Antibody substitutions against a Thermogemmatispora MIP18 family-like protein

The antibody Fv in this study covers a largely helical surface of a MIP18 family-like domain-containing protein from Thermogemmatispora. The patch joins the target's first helix to a helix near its C-terminus and mixes hydrophobic side chains with charged and polar ones. Every structure and outcome here comes from a prediction model, and no binding was measured.

Target: MMTSTERLMQALAEVQDPELSISIVDMGLVQRLQEQEGQVTVELTLTSTGCPCADWIREDIEQRLLAEPGVREVKVVFSWERPWTPQRLTLRGRHALRQLGYALES

Starting design: VH: QVQLKQSGPGLVQPGGSLSITCTVSGFSLSILDVHWVRQSPGKGLEWLGVILDDGSTFYNTPFTSRLSINKDNSKSQVFFKMNSLQSNDTAIYYCARGSSDILGGFEYWGQGTLVTVSA VL: DIQMTQSPVILSVSPGERVSFSCRASQSVGSNLHWYQQRTNGSPRLLIKYTLSQVSGIPSRFSGSGSGTDFTLSINSVESEDIADYYCQQTATSQWTFGAGTKLELK

This is the structural model for those sequences.
Amino acid sequence: MMTSTERLMQALAEVQDPELSISIVDMGLVQRLQEQEGQVTVELTLTSTGCPCADWIREDIEQRLLAEPGVREVKVVFSWERPWTPQRLTLRGRHALRQLGYALES
Amino acid sequence: QVQLKQSGPGLVQPGGSLSITCTVSGFSLSILDVHWVRQSPGKGLEWLGVILDDGSTFYNTPFTSRLSINKDNSKSQVFFKMNSLQSNDTAIYYCARGSSDILGGFEYWGQGTLVTVSA
Amino acid sequence: DIQMTQSPVILSVSPGERVSFSCRASQSVGSNLHWYQQRTNGSPRLLIKYTLSQVSGIPSRFSGSGSGTDFTLSINSVESEDIADYYCQQTATSQWTFGAGTKLELK
């Protein structure tokens, strides 16, 4: 039986960045996932501040995680203390960005 | 039942080539990635590279010039080839399944293939 | 690349004792840190994912803690079958790296 953290991370991998249609996990946005007695906290670092997509991503995460058994409440926290860098991308995320025409360090 | 079965073992002369076939079952190569990791006395566990679900490959920097990973989705096989082996390439080579949660490490490993590079 | 540093190299304990394995990352990996056990002649066995989540079938005596750069794997009461090497792995960057391992021995 998968742990709740494994199940929740798999669910997060299905949530996409609305502009790029790349998983938020592949984009390196998910810094921390914590679950306690049905209360889930997700810490994210976005690629830029002030992006209106932040509310969209929060809502998508909330909807997706609330659909998981045992989840009663979801809190999404944005962190700005460690800015996002391309090093956070998964190899799949780097591949997807290159296919869209972005120049990344190899 | 997820399984990764490796061909082996290998004895390779210095300068020679290594080929390992990893045959998978219980998951589709069109959905999940397969990684390669080796373990040696000198360097411990070393990630070597990955072949993604779409066939794209990425190799760890020291190996880019001599490592080639390919697959055949219909046969459920992944092919690992490394050229120009030297004595410090003596190691156990593993294939491992990527996780569906992407960053979750390797729950499923092949049994390993001992490769000895004789002097 | 993120360097993963494990200490000590060897832990020697008696059965029933609590033991802790240390893993430090050269830069923050968030919670993307995993622990493996490897017995003699075996493949690595994933024990803990995402710092603290036990993989299905892993005994409850294994636990993980930490965040960022400092991580700990603990066994609250060591058993003879726990004799093995233990490794940490980070997946926070595109180049996944492992620590050099800690060998657990029984006295």

Residues are numbered sequentially along each chain, without an antibody numbering scheme. Heavy and light denote the antibody's chains. Each trial alters the best design so far, called the reference, and is compared with it.

Trial 1 makes light G30Y in CDR-L1, where the glycine only grazes target Q31. By the model, the variant is less likely to bind, and it is discarded. It has no reliable pose, so its contacts cannot be read. A large ring may be hard to accommodate with the antibody seated as it is.

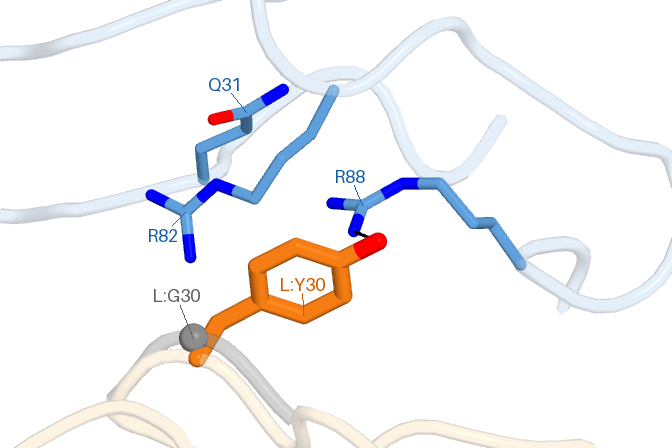
Light G30Y near target Q31, R82 and R88, with the old side chain gray, the new one orange and target residues blue. Dashes in these pictures mark polar contacts in a single prediction; the description keeps to bonds found in a majority of the models.

Trial 2 tests heavy G104D, at a CDR-H3 glycine with no lasting target contact. Binding becomes less likely in the model, and the glycine stays. The pose is uncertain and contacts offer no explanation, though glycine can adopt backbone shapes that a loop may need.

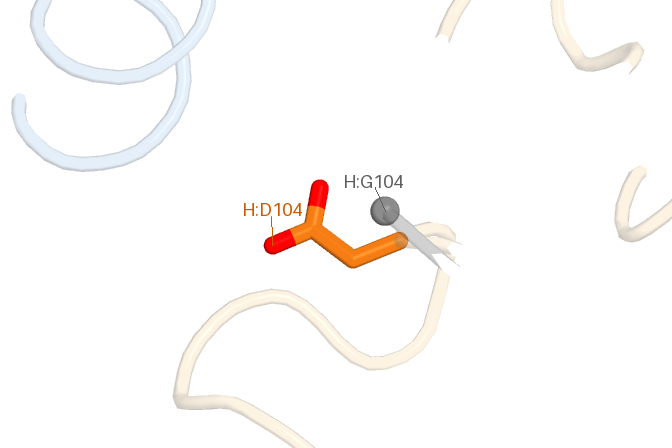
Heavy G104D, laid onto the reference pose, with no target residue close enough to draw.

In trial 3, heavy D101E lengthens a CDR-H3 side chain that rests against target M9 and Q10. The model finds this variant far less likely to bind and cannot place it confidently. The charge is unchanged, which suggests that length or shape matters here. D101 is retained.

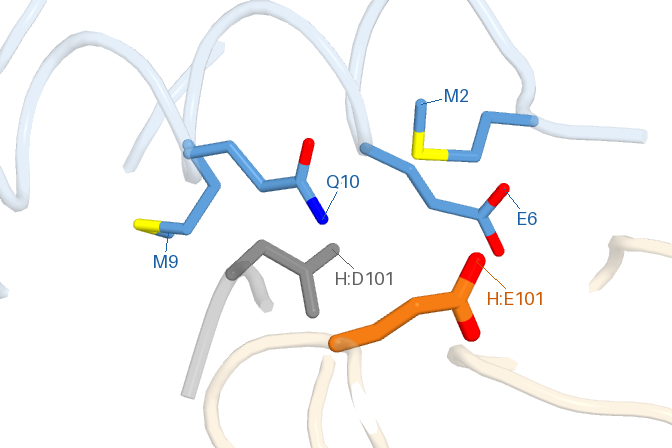
Heavy D101E beside target M2, E6, M9 and Q10.

Trial 4 introduces light Y50W in CDR-L2, where tyrosine lies against target T5 and M9. Predicted binding becomes much less likely, so the tyrosine remains. No dependable pose emerges; the wider indole may fit poorly against the first helix.

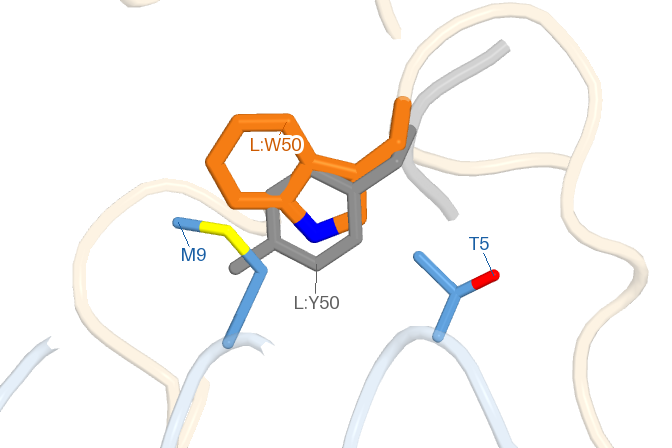
Light Y50W with target T5 and M9.

Trial 5, heavy D54L, replaces a CDR-H2 aspartate that hydrogen-bonds to target H95. The variant is far less likely to bind, by the model, and is dropped. Its placement is unresolved, but leucine cannot make that bond and probably suits this polar site poorly.

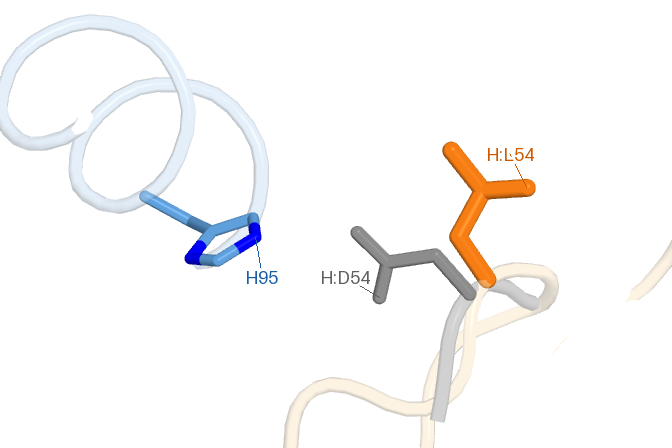
Heavy D54L, laid onto the reference pose, near target H95.

Trial 6 combines heavy S56Y + heavy S100I + light S53R. Heavy S56 touches and hydrogen-bonds to target H95, light S53 does the same with target T5, and heavy S100 brushes target Q10 and A13. The model rates binding less likely, leaving the reference unchanged. Without a trustworthy pose, crowding by the larger side chains is only a guess, and none can be singled out.

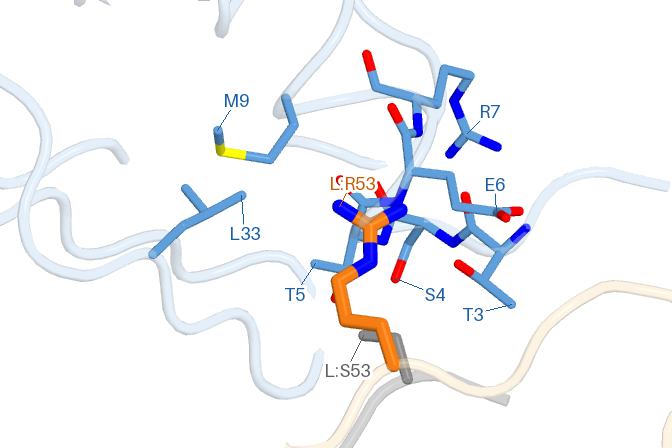
Light S53R, laid onto the reference pose, among target residues including T5, E6 and M9.

Trial 7 makes heavy L52W + heavy S99T + light T93G. Heavy L52 leans on target R92, heavy S99 has no stable contact, and light T93 skims target Q87 and L89. This combination is predicted to be less likely to bind and is set aside. The pose is unsettled. Tryptophan could be too bulky, or glycine could loosen CDR-L3.

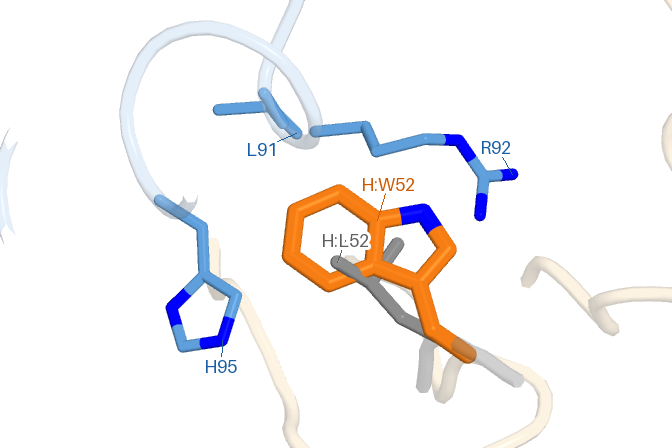
Heavy L52W, laid onto the reference pose, beside target L91, R92 and H95.

Trial 8 tries heavy D54G, removing the side chain that bonds to target H95. The model makes binding less likely and gives no firm pose, so aspartate is kept. Glycine and leucine both lack its hydrogen-bonding group, which may explain their shared direction, while leucine's greasy bulk may add a further cost.

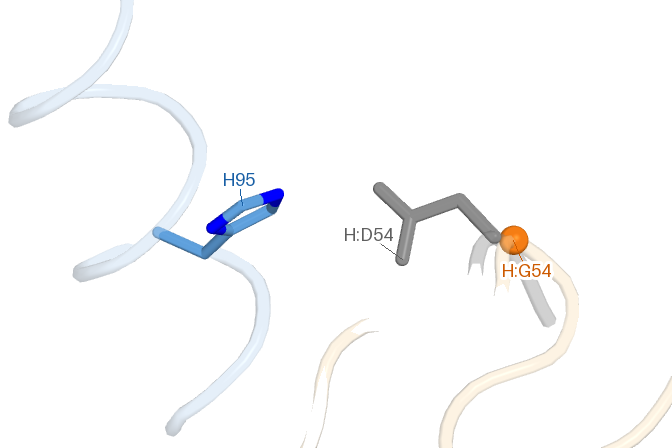
Heavy D54G, laid onto the reference pose, near target H95.

In trial 9, heavy D53L replaces a CDR-H2 aspartate that forms a salt bridge with target R92. The modelled likelihood of binding falls sharply, and D53 stays. The variant cannot be positioned with confidence, but leucine has no charge to offer the arginine, a plausible reason for the loss.

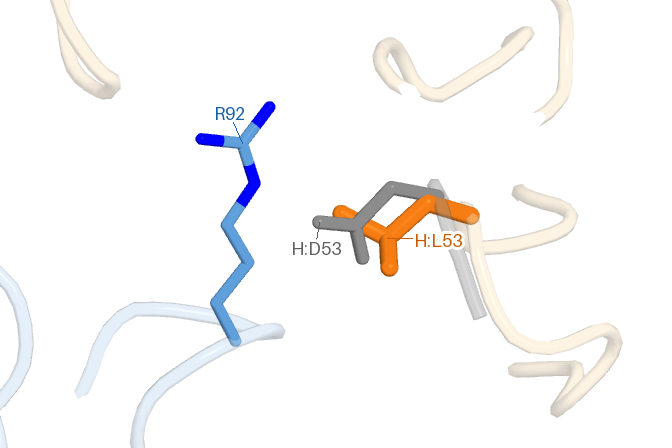
Heavy D53L next to target R92.

Trial 10 joins heavy D54Q + heavy E107W + light S56F. Heavy D54 bonds to target H95, heavy E107 sits near the like-charged target E6, and light S56 touches target M1 and hydrogen-bonds to its backbone. By the model, the variant is much less likely to bind, and it is rejected. Its pose is indeterminate. Any benefit from removing the charge repulsion may be outweighed by lost hydrogen bonds or added bulk.

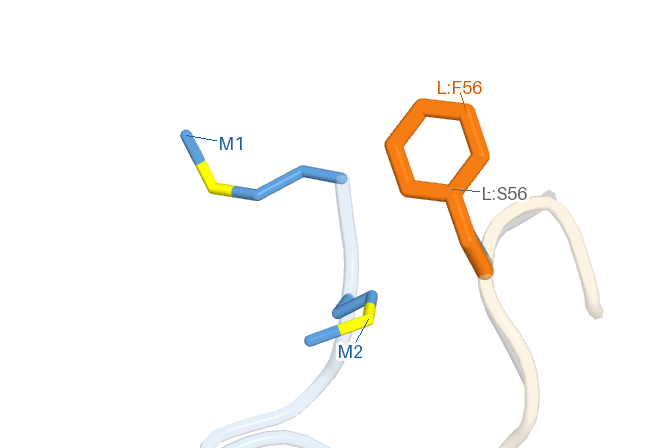
Light S56F, laid onto the reference pose, near target M1 and M2.

Trial 11 makes heavy L52F + heavy G98I + light G30Y. Heavy L52 contacts target R92, heavy G98 makes no steady contact, and light G30 grazes target Q31. The model judges this design more likely to bind, and it becomes the reference.

The antibody shifts on the target. Heavy F52 now spans target L91, R92 and H95, light Y30 reaches target Q87, and heavy I98 still has no regular partner. Heavy I31 gains a backbone hydrogen bond with target R92, heavy D53 presses against that arginine, and heavy S100 meets target E6. Heavy S56 and F58 lose their packing with target H95, as does heavy D101 with target Q10. A flat ring plausibly suits the leucine, arginine and histidine surface, though credit belongs to the whole set. Light G30Y was unfavorable alone, so its effect may depend on the pose, or the other substitutions may outweigh it.

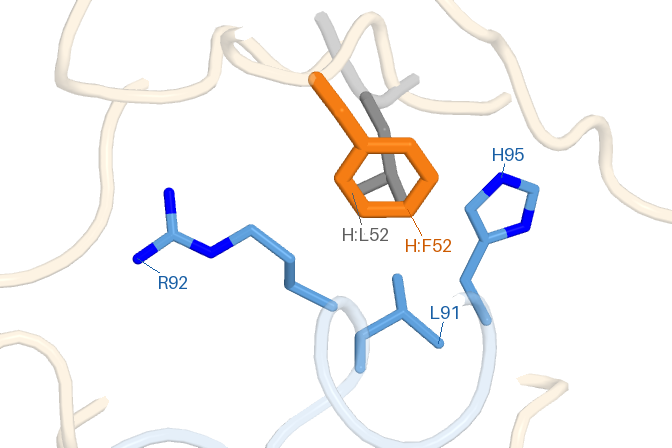
Heavy L52F against target L91, R92 and H95.

Trial 12 tests heavy D33F + heavy L103I + light Y30E. Heavy D33 in CDR-H1 forms a salt bridge with target R92, heavy L103 currently touches target M9, and light Y30 lies against target Q87. Binding is more likely, by the model, and all three carry forward.

Heavy F33 lies against target R92, and heavy I103 keeps the M9 contact. Light E30 still touches target Q87 and adds a hydrogen bond to target T85. Light S28 and A92 also engage target Q87, while heavy I31 and D53 lose the R92 contacts they had just gained. An aromatic face can suit arginine, perhaps especially when heavy D53 supplies a countercharge, but this trial cannot separate the contributions.

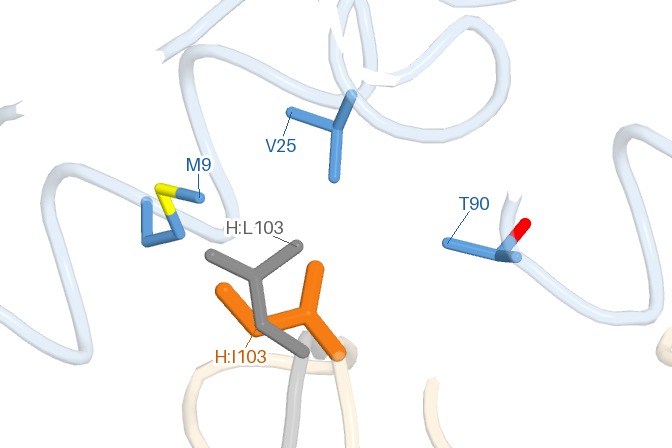
Heavy L103I among target M9, V25 and T90.

Trial 13, heavy I103E, puts a charge where isoleucine meets target M9. The model finds binding far less likely, so isoleucine stays. The glutamate instead touches target T90 and hydrogen-bonds to the backbone of target L91. Heavy D101 gains contact with target E6, but heavy S100 loses target M2 and Q10, and heavy I102 loses Q10 too. The new bond apparently cannot repay a weaker hold on the first helix.

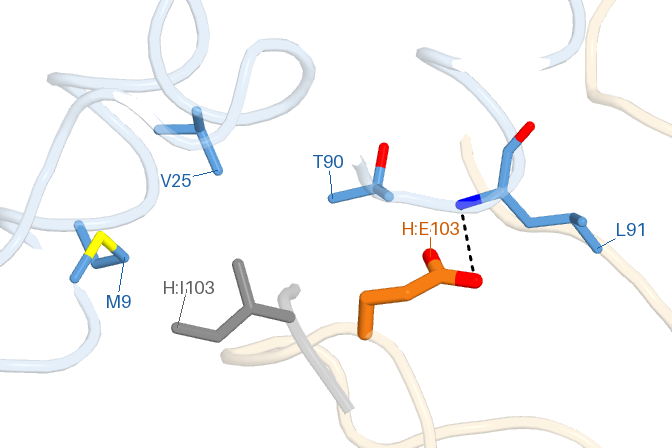
Heavy I103E with target M9, V25, T90 and L91.

Trial 14 combines heavy S100L + heavy D101N + light S28L. Heavy S100 touches target M2 and E6 and has a backbone hydrogen bond with Q10, heavy D101 rests on target M9, and light S28 has a backbone hydrogen bond with target Q87. The result is much less likely to bind in the model and is not kept. No clear pose is found. Larger side chains or the lost charge could disturb these loops.

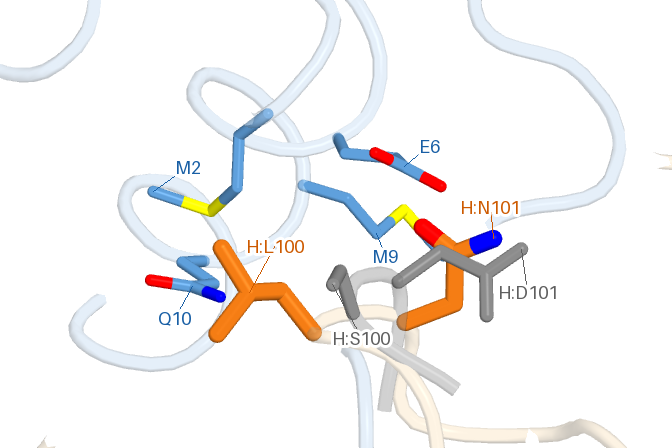
Heavy S100L and heavy D101N, laid onto the reference pose, near target M2, E6, M9 and Q10.

Trial 15 makes heavy F52Y + light E30T + light T93E. Heavy F52 covers target L91, R92 and H95, light E30 engages target T85 and Q87, and light T93 touches target S106. Predicted binding is far less likely, and the reference stands. With the pose in doubt, the cause is open: the added hydroxyl may not fit, threonine may fall short of target T85, or the new glutamate may be unwelcome.

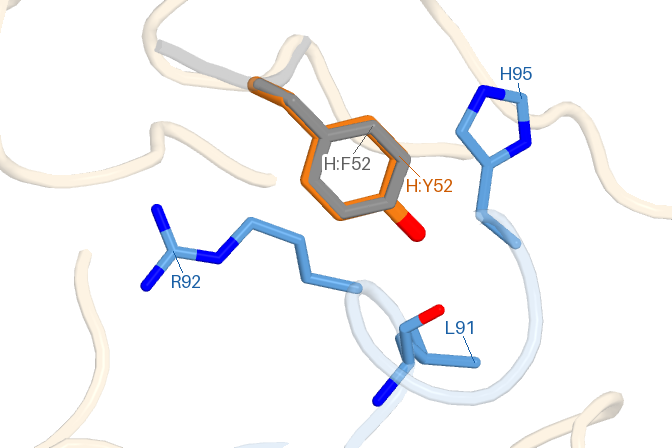
Heavy F52Y, laid onto the reference pose, beside target L91, R92 and H95.

Trial 16 adds a hydroxyl through heavy F58Y, at a CDR-H2 ring that contacts target L91. This design is more likely to bind, by the model, and takes over as the reference. The tyrosine lies against target R98 instead, and heavy D101 gains contact with target E6. A more polar ring may suit the arginine, although no hydrogen bond from the hydroxyl appears.

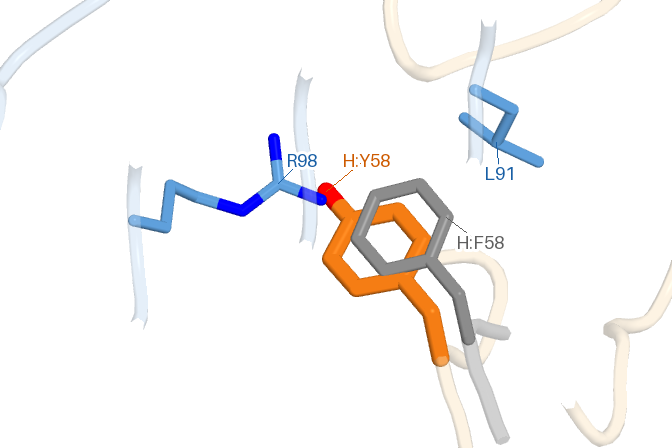
Heavy F58Y with target L91 and R98.

Trial 17 restores the original leucine with heavy I103L, where isoleucine touches target M9. The model considers binding less likely, so I103 is kept. Leucine makes only glancing contact with target M9, V25 and T90, while heavy D101 loses target E6 and heavy I102 loses target V25. Since the two residues are isomers, isoleucine's branching near the backbone probably seats the loop better.

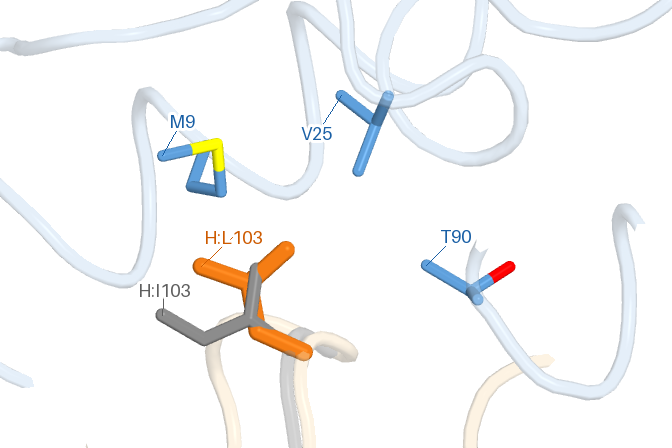
Heavy I103L near target M9, V25 and T90.

Trial 18 makes heavy I103L + light S31I + light Q54S. Heavy I103 touches target M9, and neither light residue has a steady contact in the reference. By the model, this variant is far less likely to bind, and it is discarded.

The pose moves. Heavy L103 meets target T90, light I31 meets target T5 and M9, and light S54 remains without a partner. Heavy D53 trades its salt bridge with target R92 for a hydrogen bond to H95, heavy F52 loses R92, and heavy S56 loses its bond to H95. Heavy T57 and Y58 gain contacts with target R98 and R94, respectively, but these seem not to compensate for the disruption around R92.

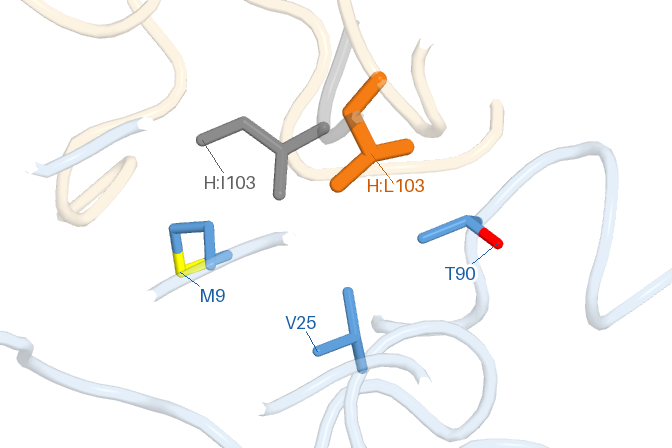
Heavy I103L in the combined variant, with target M9, V25 and T90.

The best design is the one from trial 16, carrying heavy D33F + L52F + F58Y + G98I + L103I and light G30E. By the model, it is far more likely to bind than the starting design, and its interface is confidently predicted.

Final design: VH: QVQLKQSGPGLVQPGGSLSITCTVSGFSLSILFVHWVRQSPGKGLEWLGVIFDDGSTYYNTPFTSRLSINKDNSKSQVFFKMNSLQSNDTAIYYCARISSDIIGGFEYWGQGTLVTVSA VL: DIQMTQSPVILSVSPGERVSFSCRASQSVESNLHWYQQRTNGSPRLLIKYTLSQVSGIPSRFSGSGSGTDFTLSINSVESEDIADYYCQQTATSQWTFGAGTKLELK

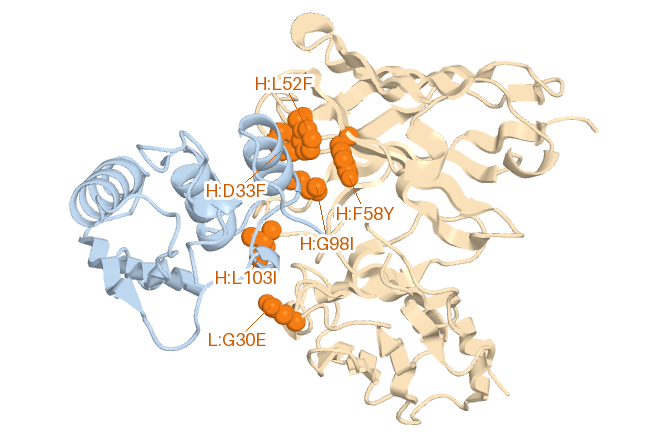
The final complex, with the target pale blue, the antibody pale orange and side chains that differ from the start as orange spheres.

The predictions favor aromatic residues and a well-placed acid along the target's L91 to R98 helix. Heavy F33 and F52 meet target R92, heavy D53 pairs with its charge, and heavy Y58 meets target R98. Heavy W47 and light W96 cover target L91, while small, polar heavy S56 bonds to target H95. Of the new rings, only Y58 was tested alone.

At the target's first helix, the predictions favor short side chains at heavy S100 and D101 and branched hydrophobic ones at heavy I102 and I103, with light K49 pairing with target E6. Around target T85 and Q87, they favor the hydrogen bonds of light S28, E30 and N32, and light S94 adds others with target R98 and E105.

The predictions argue against a charge or leucine at heavy 103, a longer acid at heavy 101, and replacing heavy D53, heavy G104 or light Y50 as tried here. They also favor keeping heavy D54, although its bond to target H95 is absent from the final interface. New contacts are best treated with caution when they come at the expense of the hold on target R92 or the first helix.